# Variants of a minibinder against MobC

The target is the plasmid mobilization relaxosome protein MobC from Lachnospiraceae.

Target sequence: MKEKQPYEKPKMTFVENQPERRKSLKKEKIVPVRFTNWQYECLQNEAREHGYGANISGYIRSQVLVDHTTPQLSKEIRKCEYQINRIVNNIKQCKNSIYVTKEEQKILQEYIEKIYMGQQQCYGKYHIYSKDNQEKLLELEKELKAVGYEIFDILNDMLLGKITVYQKEILIEKLKLVEKFLNM

Starting binder: GEMIMKAYSVIESVLGDDADSFKDYFNEHGAEFAPFGTFDFDSDEEELDYMMDVAFFYWFNEFKNAESDEKREKLAAANERAMKKLYALR

Here is the predicted structure of the unmutated complex.
């Protein structure tokens, strides 16, 4: 009872979105950390979007501890995560643009969720060190970066209201390509 | 590093009198775009990509909050100039 905290429990969707658990390490230490209400809400939303459901502590560990609690190929995985986060964050900004219809906004949000689900599946597949897995992740990061530049250019035009139906179709094709990269 | 400073200078130059607005945005929100909350970049390319993302979000917020079509047109022209110059650093 030493802390006074604004209280709001996360919404219960974590069972369907819970990431694949690591089975090898017992968690014995507690480090108390304070967040503003806004920071906590951000963490709740990010954990849910990344498939952690209500498991905020698991999400925090996945974002902070690259070399100690993450897979053997943690650096390579984090480089892919960076490219995916760039793509998703840019989409999140543009889907709320006044130039995006409500139907288009829903489609973009669905691809964000598919991309994050593919990311979890991909990392579960390639986290153990092997030369093949390392080379696969390095190739993946390169492909994500290249397609990310194409997506950025389209989203920048969308921001400015200069986007065509053809460019929107290309955007969807590139998002499908990102999803395909993550499912291999 | 040096690429972040180069990119920042490009954005500052394009914005002119509005450069303080970007400075405030960068100081308040810039860390949100850093990979995993750190400024430990592996290359000039990563630094440039980071700054381009910060610039993109800055212009989005300014464009969204603009109160007139004239202001939106000015912001769009500045964004186009900035992105062209930033791509030239790549």
């Amino acid at each position: 009872m030493k802390e006074k905290q604004p209280y709001e429990k996360p919404k219960m969707t974590f069972v369907e979105n819970q990431p694949e658990r690591r089975k090898s390490l017992k968690k014995e230490k507690i480090v108390p950390v304070r967040f503003t209400n806004w920071q906590y809400e951000c963490l709740q939303n990010e954990a849910r979007e990344h498939g952690y459901g209500a498991n905020i502590s698991g999400y925090i560990r996945s974002q902070v501890l690259v070399d100690h609690t993450t897979p053997q190929l943690s650096k390579e995985i984090r480089k892919c995560e960076y490219q995916i986060n760039r793509i998703v964050n840019n989409i999140k900004q543009c889907k709320n643009s006044i130039y995006v219809t409500k139907e288009e906004q829903k489609i973009l949000q669905e691809y964000i969720e598919k991309i994050y689900m593919g990311q979890q599946q991909c990392y579960g597949k390639y986290h153990i060190y092997s030369k093949d897995n390392q080379e696969k992740l390095l190739e993946l990061e390169k492909e994500l970066k290249a397609v990310g530049y194409e997506i950025f250019d389209i989203l920048n035009d969308m921001l400015l209201g200069k986007i065509t139906v053809y460019q929107k179709e290309i955007l969807i094709e590139k998002l499908k390509l990102v999803e395909k990269f993550l499912n291999m | 590093g040096e690429m972040i400073m180069k990119a920042y200078s490009v954005i500052e130059s394009v914005l002119g009198d509005d450069a303080d607005s970007f400075k405030d945005y960068f100081n308040e929100h810039g860390a949100e775009f850093a990979p995993f909350g750190t400024f430990d970049f592996d290359s000039d390319e990563e630094e440039l990509d980071y700054m381009m993302d910060v610039a993109f979000f800055y212009w989005f917020n300014e464009f969204k909050n603009a109160e007139s079509d004239e202001k939106r047109e000015k912001l769009a022209a500045a964004n186009e100039r900035a992105m062209k110059k930033l791509y030239a650093l790549r």

All structures and binding outcomes here are computed predictions, and none has been checked by experiment.

1. What happens with E32S+F60Y, given that the binder's Glu32 in helix 2 has no steady partner and its Phe60 in helix 3 rests against target Gln93, Ser97 and Leu159? Computed binding falls far below that of the start, which remains the incumbent. No reliable bound arrangement emerges. The added hydroxyl may crowd position 60, but the two mutations cannot be judged separately.

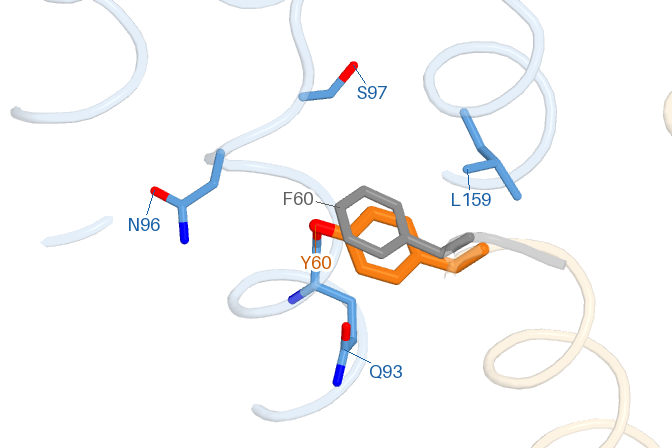
F60Y beside target Gln93, Asn96, Ser97 and Leu159, with the old side chain gray, the new one orange and target residues blue. Only one of the repeated predictions is pictured each time, with dashes for its possible hydrogen bonds; the text counts only contacts that most of the models share.

2. The binder's Met83, in helix 4, lies against target Phe152, so how does M83Y fare? It scores far below the incumbent and cannot be placed on the target with confidence. A rigid, bulky ring probably fits poorly where flexible methionine can adapt.

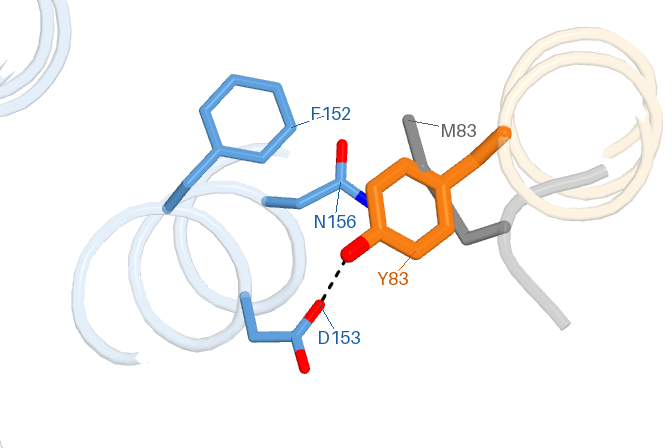
M83Y with target Phe152, Asp153 and Asn156.

3. What does R90P do at the binder's last residue, where arginine leans on target Tyr149? Computed binding goes down sharply, and the modelled complex becomes uncertain. Proline likely lacks the reach to cover the tyrosine ring, and it also constrains the backbone.

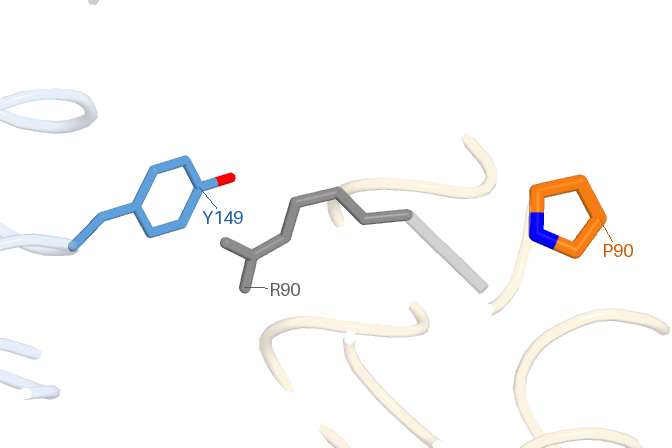
R90P laid onto the earlier design's pose, beside target Tyr149.

4. How does R90L compare, putting leucine in place of the same arginine next to target Tyr149? This variant scores below the incumbent, again without a dependable placement. Both replacements suggest that a nonpolar side chain is not enough, and that arginine's length or positive charge suits the aromatic ring.

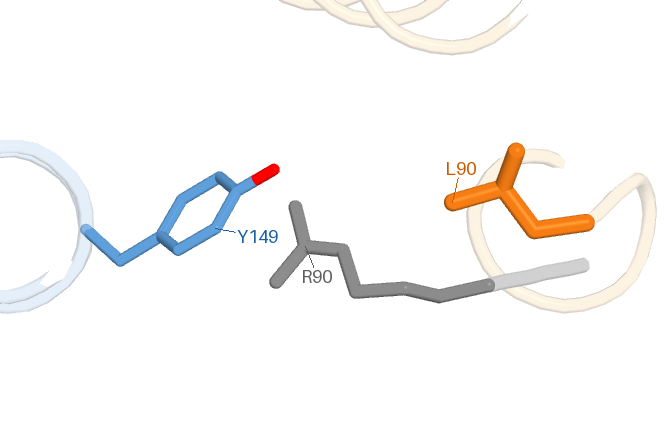
R90L next to target Tyr149.

5. What follows from N79Q, which lengthens a helix 4 side chain that hydrogen-bonds to target Asn156? Computed binding goes down, and the model is too unsure to show new contacts. Since the amide is retained, the extra methylene may carry it past its best bonding position.

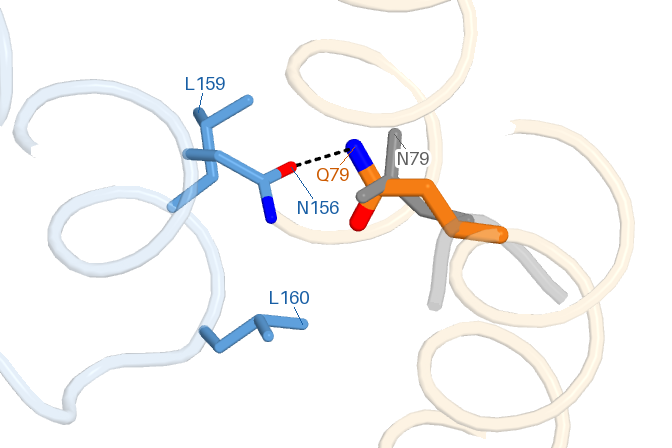
N79Q with target Asn156, Leu159 and Leu160.

6. The binder's loop residue Phe36 touches target Arg78 and Glu81, and its Met52 in helix 3 touches target Phe152, so what comes of F36E+M52Y? The pair scores far below the incumbent, with no trustworthy docking. Target Glu81 could repel the new glutamate, or the tyrosine could crowd target Phe152.

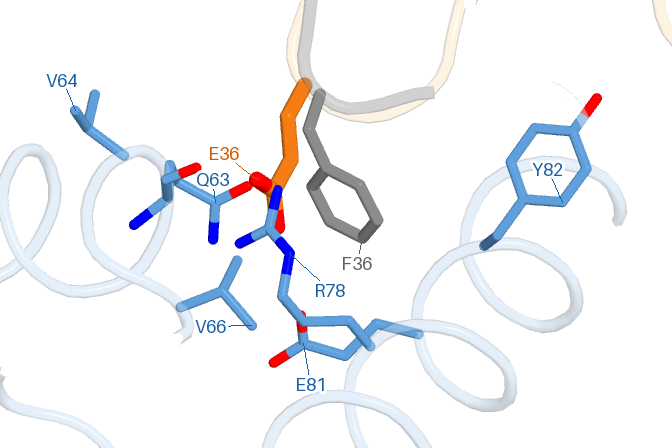
F36E laid onto the earlier design's pose, near target Arg78, Glu81 and Tyr82.

7. What about F36G+F63L, which strips away that same loop ring and changes the helix 3 residue lying against target Tyr99 and Leu160? Computed binding is about level, and the incumbent stays. The binder's Gly36 makes no lasting contact, while its Leu63 meets target Leu159. Neither ring seems essential, although opposing effects could cancel.

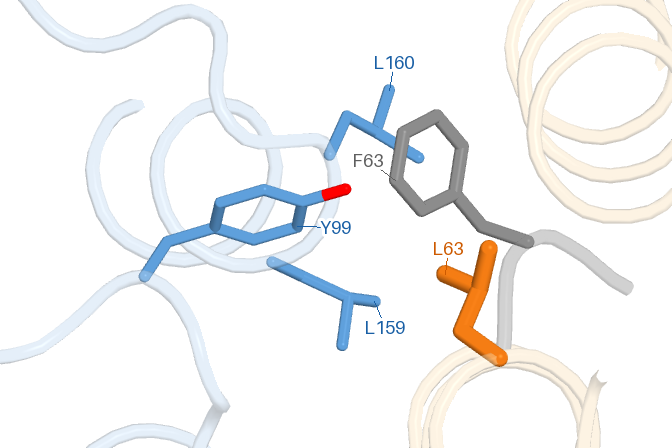
F63L among target Tyr99, Leu159 and Leu160.

8. How does F57T+A76N turn out, when the binder's Phe57 in helix 3 covers target Asn89, Asn90 and Gln93, and its Ala76 in helix 4 grazes target Leu160? It scores below the incumbent and has no convincing bound position. Branched threonine may weaken the helix, or polar asparagine may sit badly beside the target's leucine.

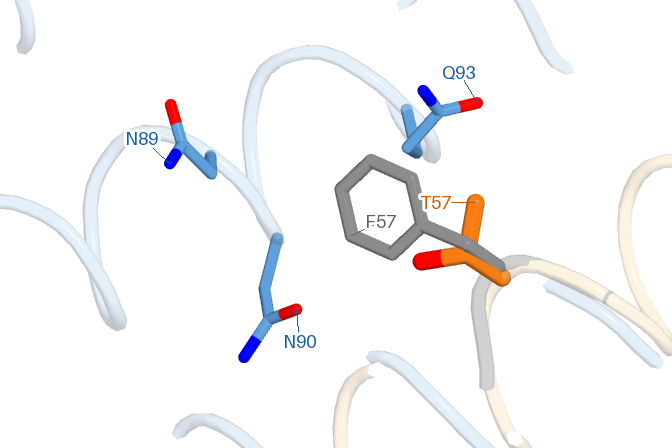
F57T laid onto the earlier design's pose, with target Asn89, Asn90 and Gln93.

9. What is the effect of D49A+F57D, which replaces that ring along with a helix 3 aspartate that salt-bridges target Arg86 and hydrogen-bonds to target Tyr149? Computed binding drops steeply, leaving the interface unresolved. Alanine can make neither polar bond, a plausible cause, though the new charge at binder position 57 may contribute.

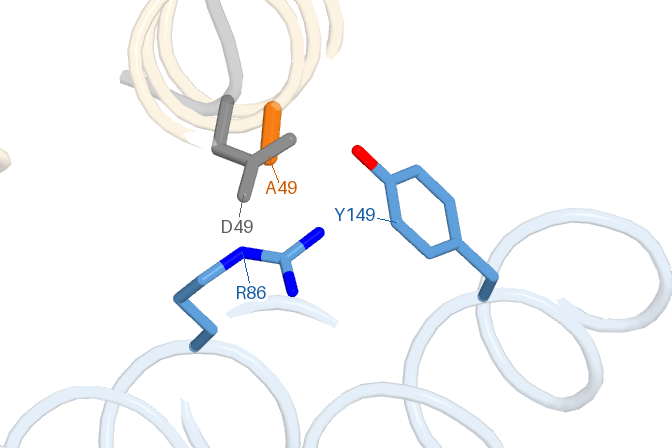
D49A with target Arg86 and Tyr149.

10. The binder's Tyr87, in helix 4, hydrogen-bonds to target Asp153, so where does Y87K land? It scores far above the start and becomes the incumbent. The lysine forms a salt bridge with Asp153, and the binder resettles so that its Met83 also touches target Asn156. Pairing the acid with a full positive charge likely explains the gain.

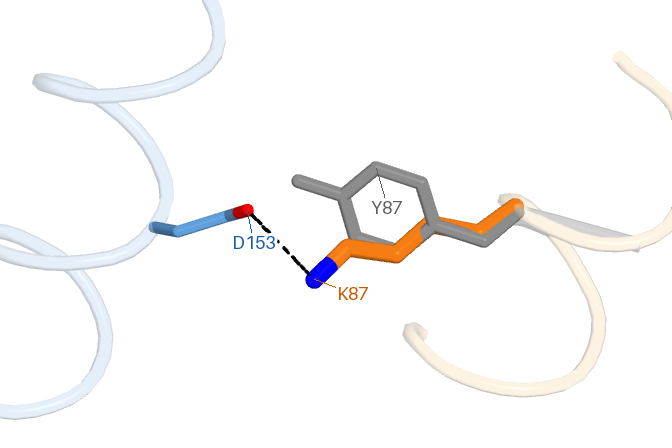
Y87K beside target Asp153, with the old binder laid onto the new pose.

11. What does Y8Q+M83H bring, changing a helix 1 tyrosine with no regular target partner and the methionine against target Phe152 and Asn156? Computed binding goes down. The binder's His83 keeps both neighbors and hydrogen-bonds to target Asp153, while its Gln8 bonds to the backbone of target Tyr7. However, the binder moves, and its Phe56 loses target Asn90, Gln93 and Leu155. That lost packing may outweigh the new bonds.

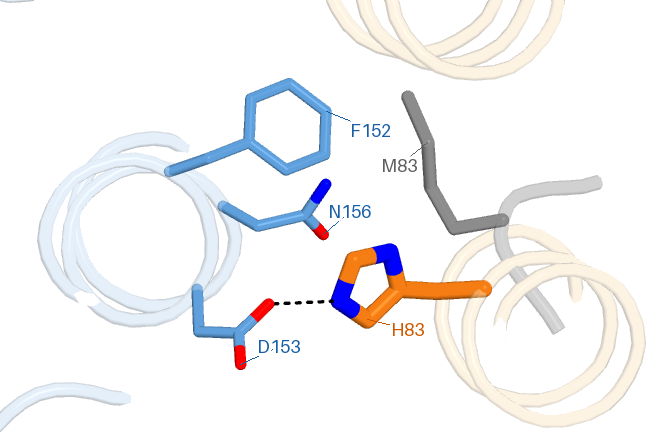
M83H with target Phe152, Asp153 and Asn156.

12. The binder's Trp59 in helix 3 brushes target Leu159, and its Glu80 in helix 4 salt-bridges target Lys162, so how does W59K+E80A do? It scores far below the incumbent. The lysine still only skims Leu159, and the alanine has no partner. The repositioned binder gains some contacts but loses the bridge from its Asp49 to target Arg86 and part of its Phe56 packing. The broken charge pairs probably matter, though neither mutation is tested alone.

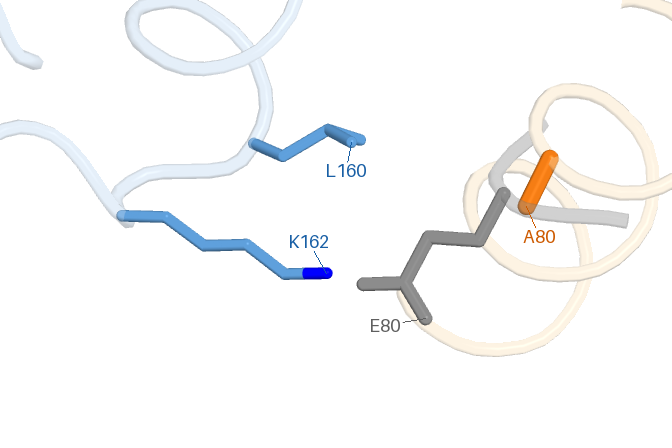
E80A near target Leu160 and Lys162.

13. What results from E45K, at a helix 3 glutamate that salt-bridges target Lys145 and hydrogen-bonds to target Tyr149? Computed binding goes down by a wide margin. The binder changes position, and its Lys45 finds no steady contact. The reversal likely turns attraction to the target's lysine into repulsion.

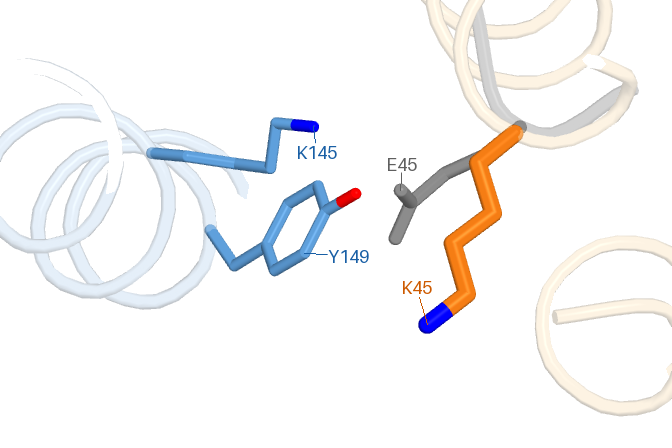
E45K with target Lys145 and Tyr149.

14. How does E47Q+F57G perform, neutralizing a helix 3 glutamate with no steady contact and removing the ring over target Asn89, Asn90 and Gln93? It scores above the incumbent, and both mutations are carried forward with Y87K. In the adjusted complex, the binder's Gln47 remains unengaged and its Gly57 just grazes target Gln93. Less bulk against this polar patch may help, but threonine and aspartate at 57 appear in pairs that score lower, and the charge change could share the credit.

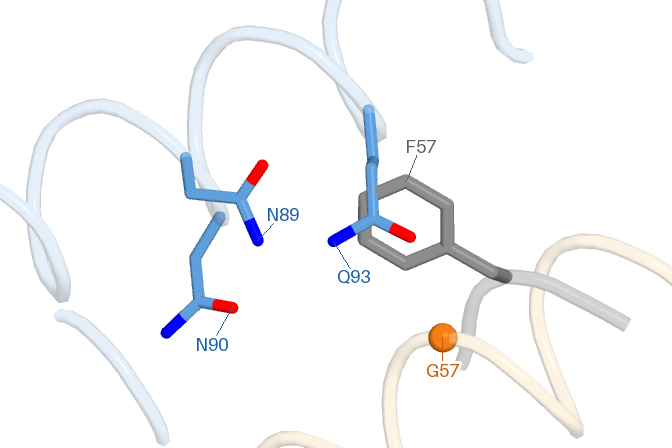
F57G beside target Asn89, Asn90 and Gln93.

15. The binder's Asp53, in helix 3, forms a salt bridge with target Arg86, so what does D53H do? Computed binding falls a long way. The histidine touches target Arg86 and Phe152 and hydrogen-bonds to target Asn90, but the bridge is gone. As the binder shifts, its Arg72 reaches target Ile98 and its Phe60 leaves target Ser97. The added contacts apparently cannot replace the charge pair.

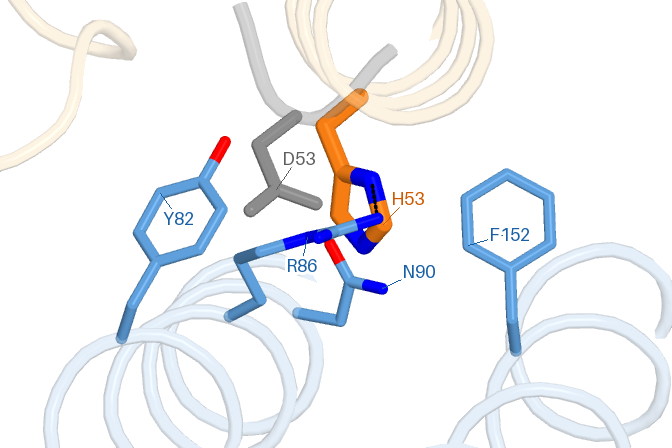
D53H among target Tyr82, Arg86, Asn90 and Phe152.

16. What comes of F60A, which trims the helix 3 ring now lying against target Gln93, Asn96 and Ser97? Computed binding goes up, and the mutation is kept. The alanine touches target Leu159, while the binder's Phe33, Glu46 and Arg72 gain contacts with target Gln93, Tyr82 and Ile98, respectively. Its Glu45 loses the hydrogen bond to target Tyr149. A small side chain may let the binder seat better, consistent with the poor showing of the variant with tyrosine here.

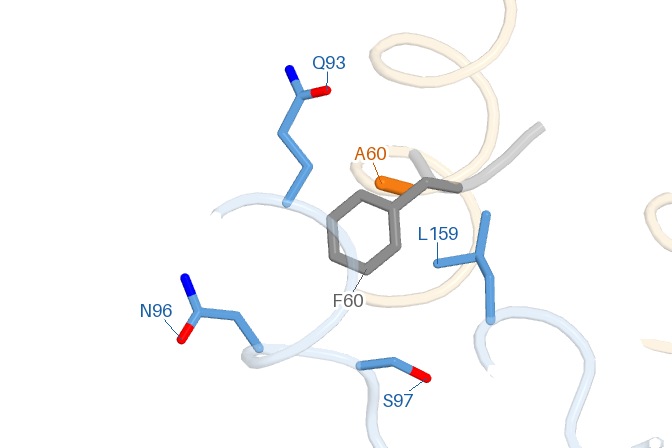
F60A with target Gln93, Asn96, Ser97 and Leu159.

The best design overall carries E47Q+F57G+F60A+Y87K. It scores far above the start, and its interface is confidently predicted.

Final binder: GEMIMKAYSVIESVLGDDADSFKDYFNEHGAEFAPFGTFDFDSDEEQLDYMMDVAFGYWANEFKNAESDEKREKLAAANERAMKKLKALR

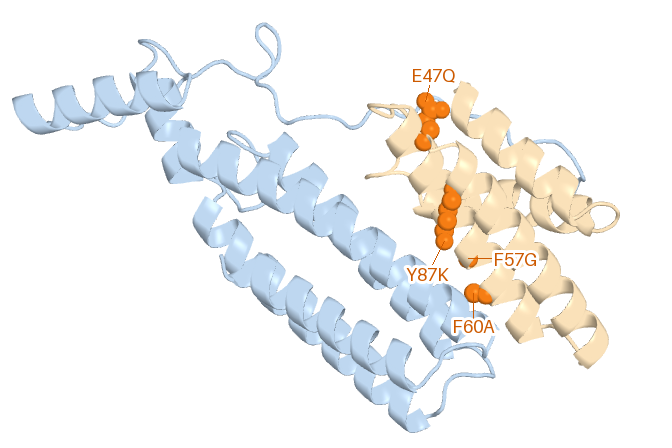
The whole final complex, with the target pale blue, the binder pale orange and the side chains that differ from the start as orange spheres.

Against MobC, the predictions favor matched charges around a hydrophobic center. Acidic binder residues at 42 and 46 meet target Lys79, at 45 target Lys145, at 49 and 53 target Arg86, and at 80 target Lys162. Lysine at binder position 87 complements target Asp153. Single mutations support these pairings most directly at 45, 53 and 87.

In the center, the binder's Phe56, never varied, lies against a broad patch that includes target Phe152, Leu155 and Leu159, and its methionines at 52 and 83 also meet Phe152. The models prefer the short amide of asparagine at binder position 79, arginine at 90 and a small residue at 60, and they accept glycine at 57. They argue against removing or reversing paired charges, placing rings at 83, and giving up a salt bridge or central packing for extra contacts elsewhere.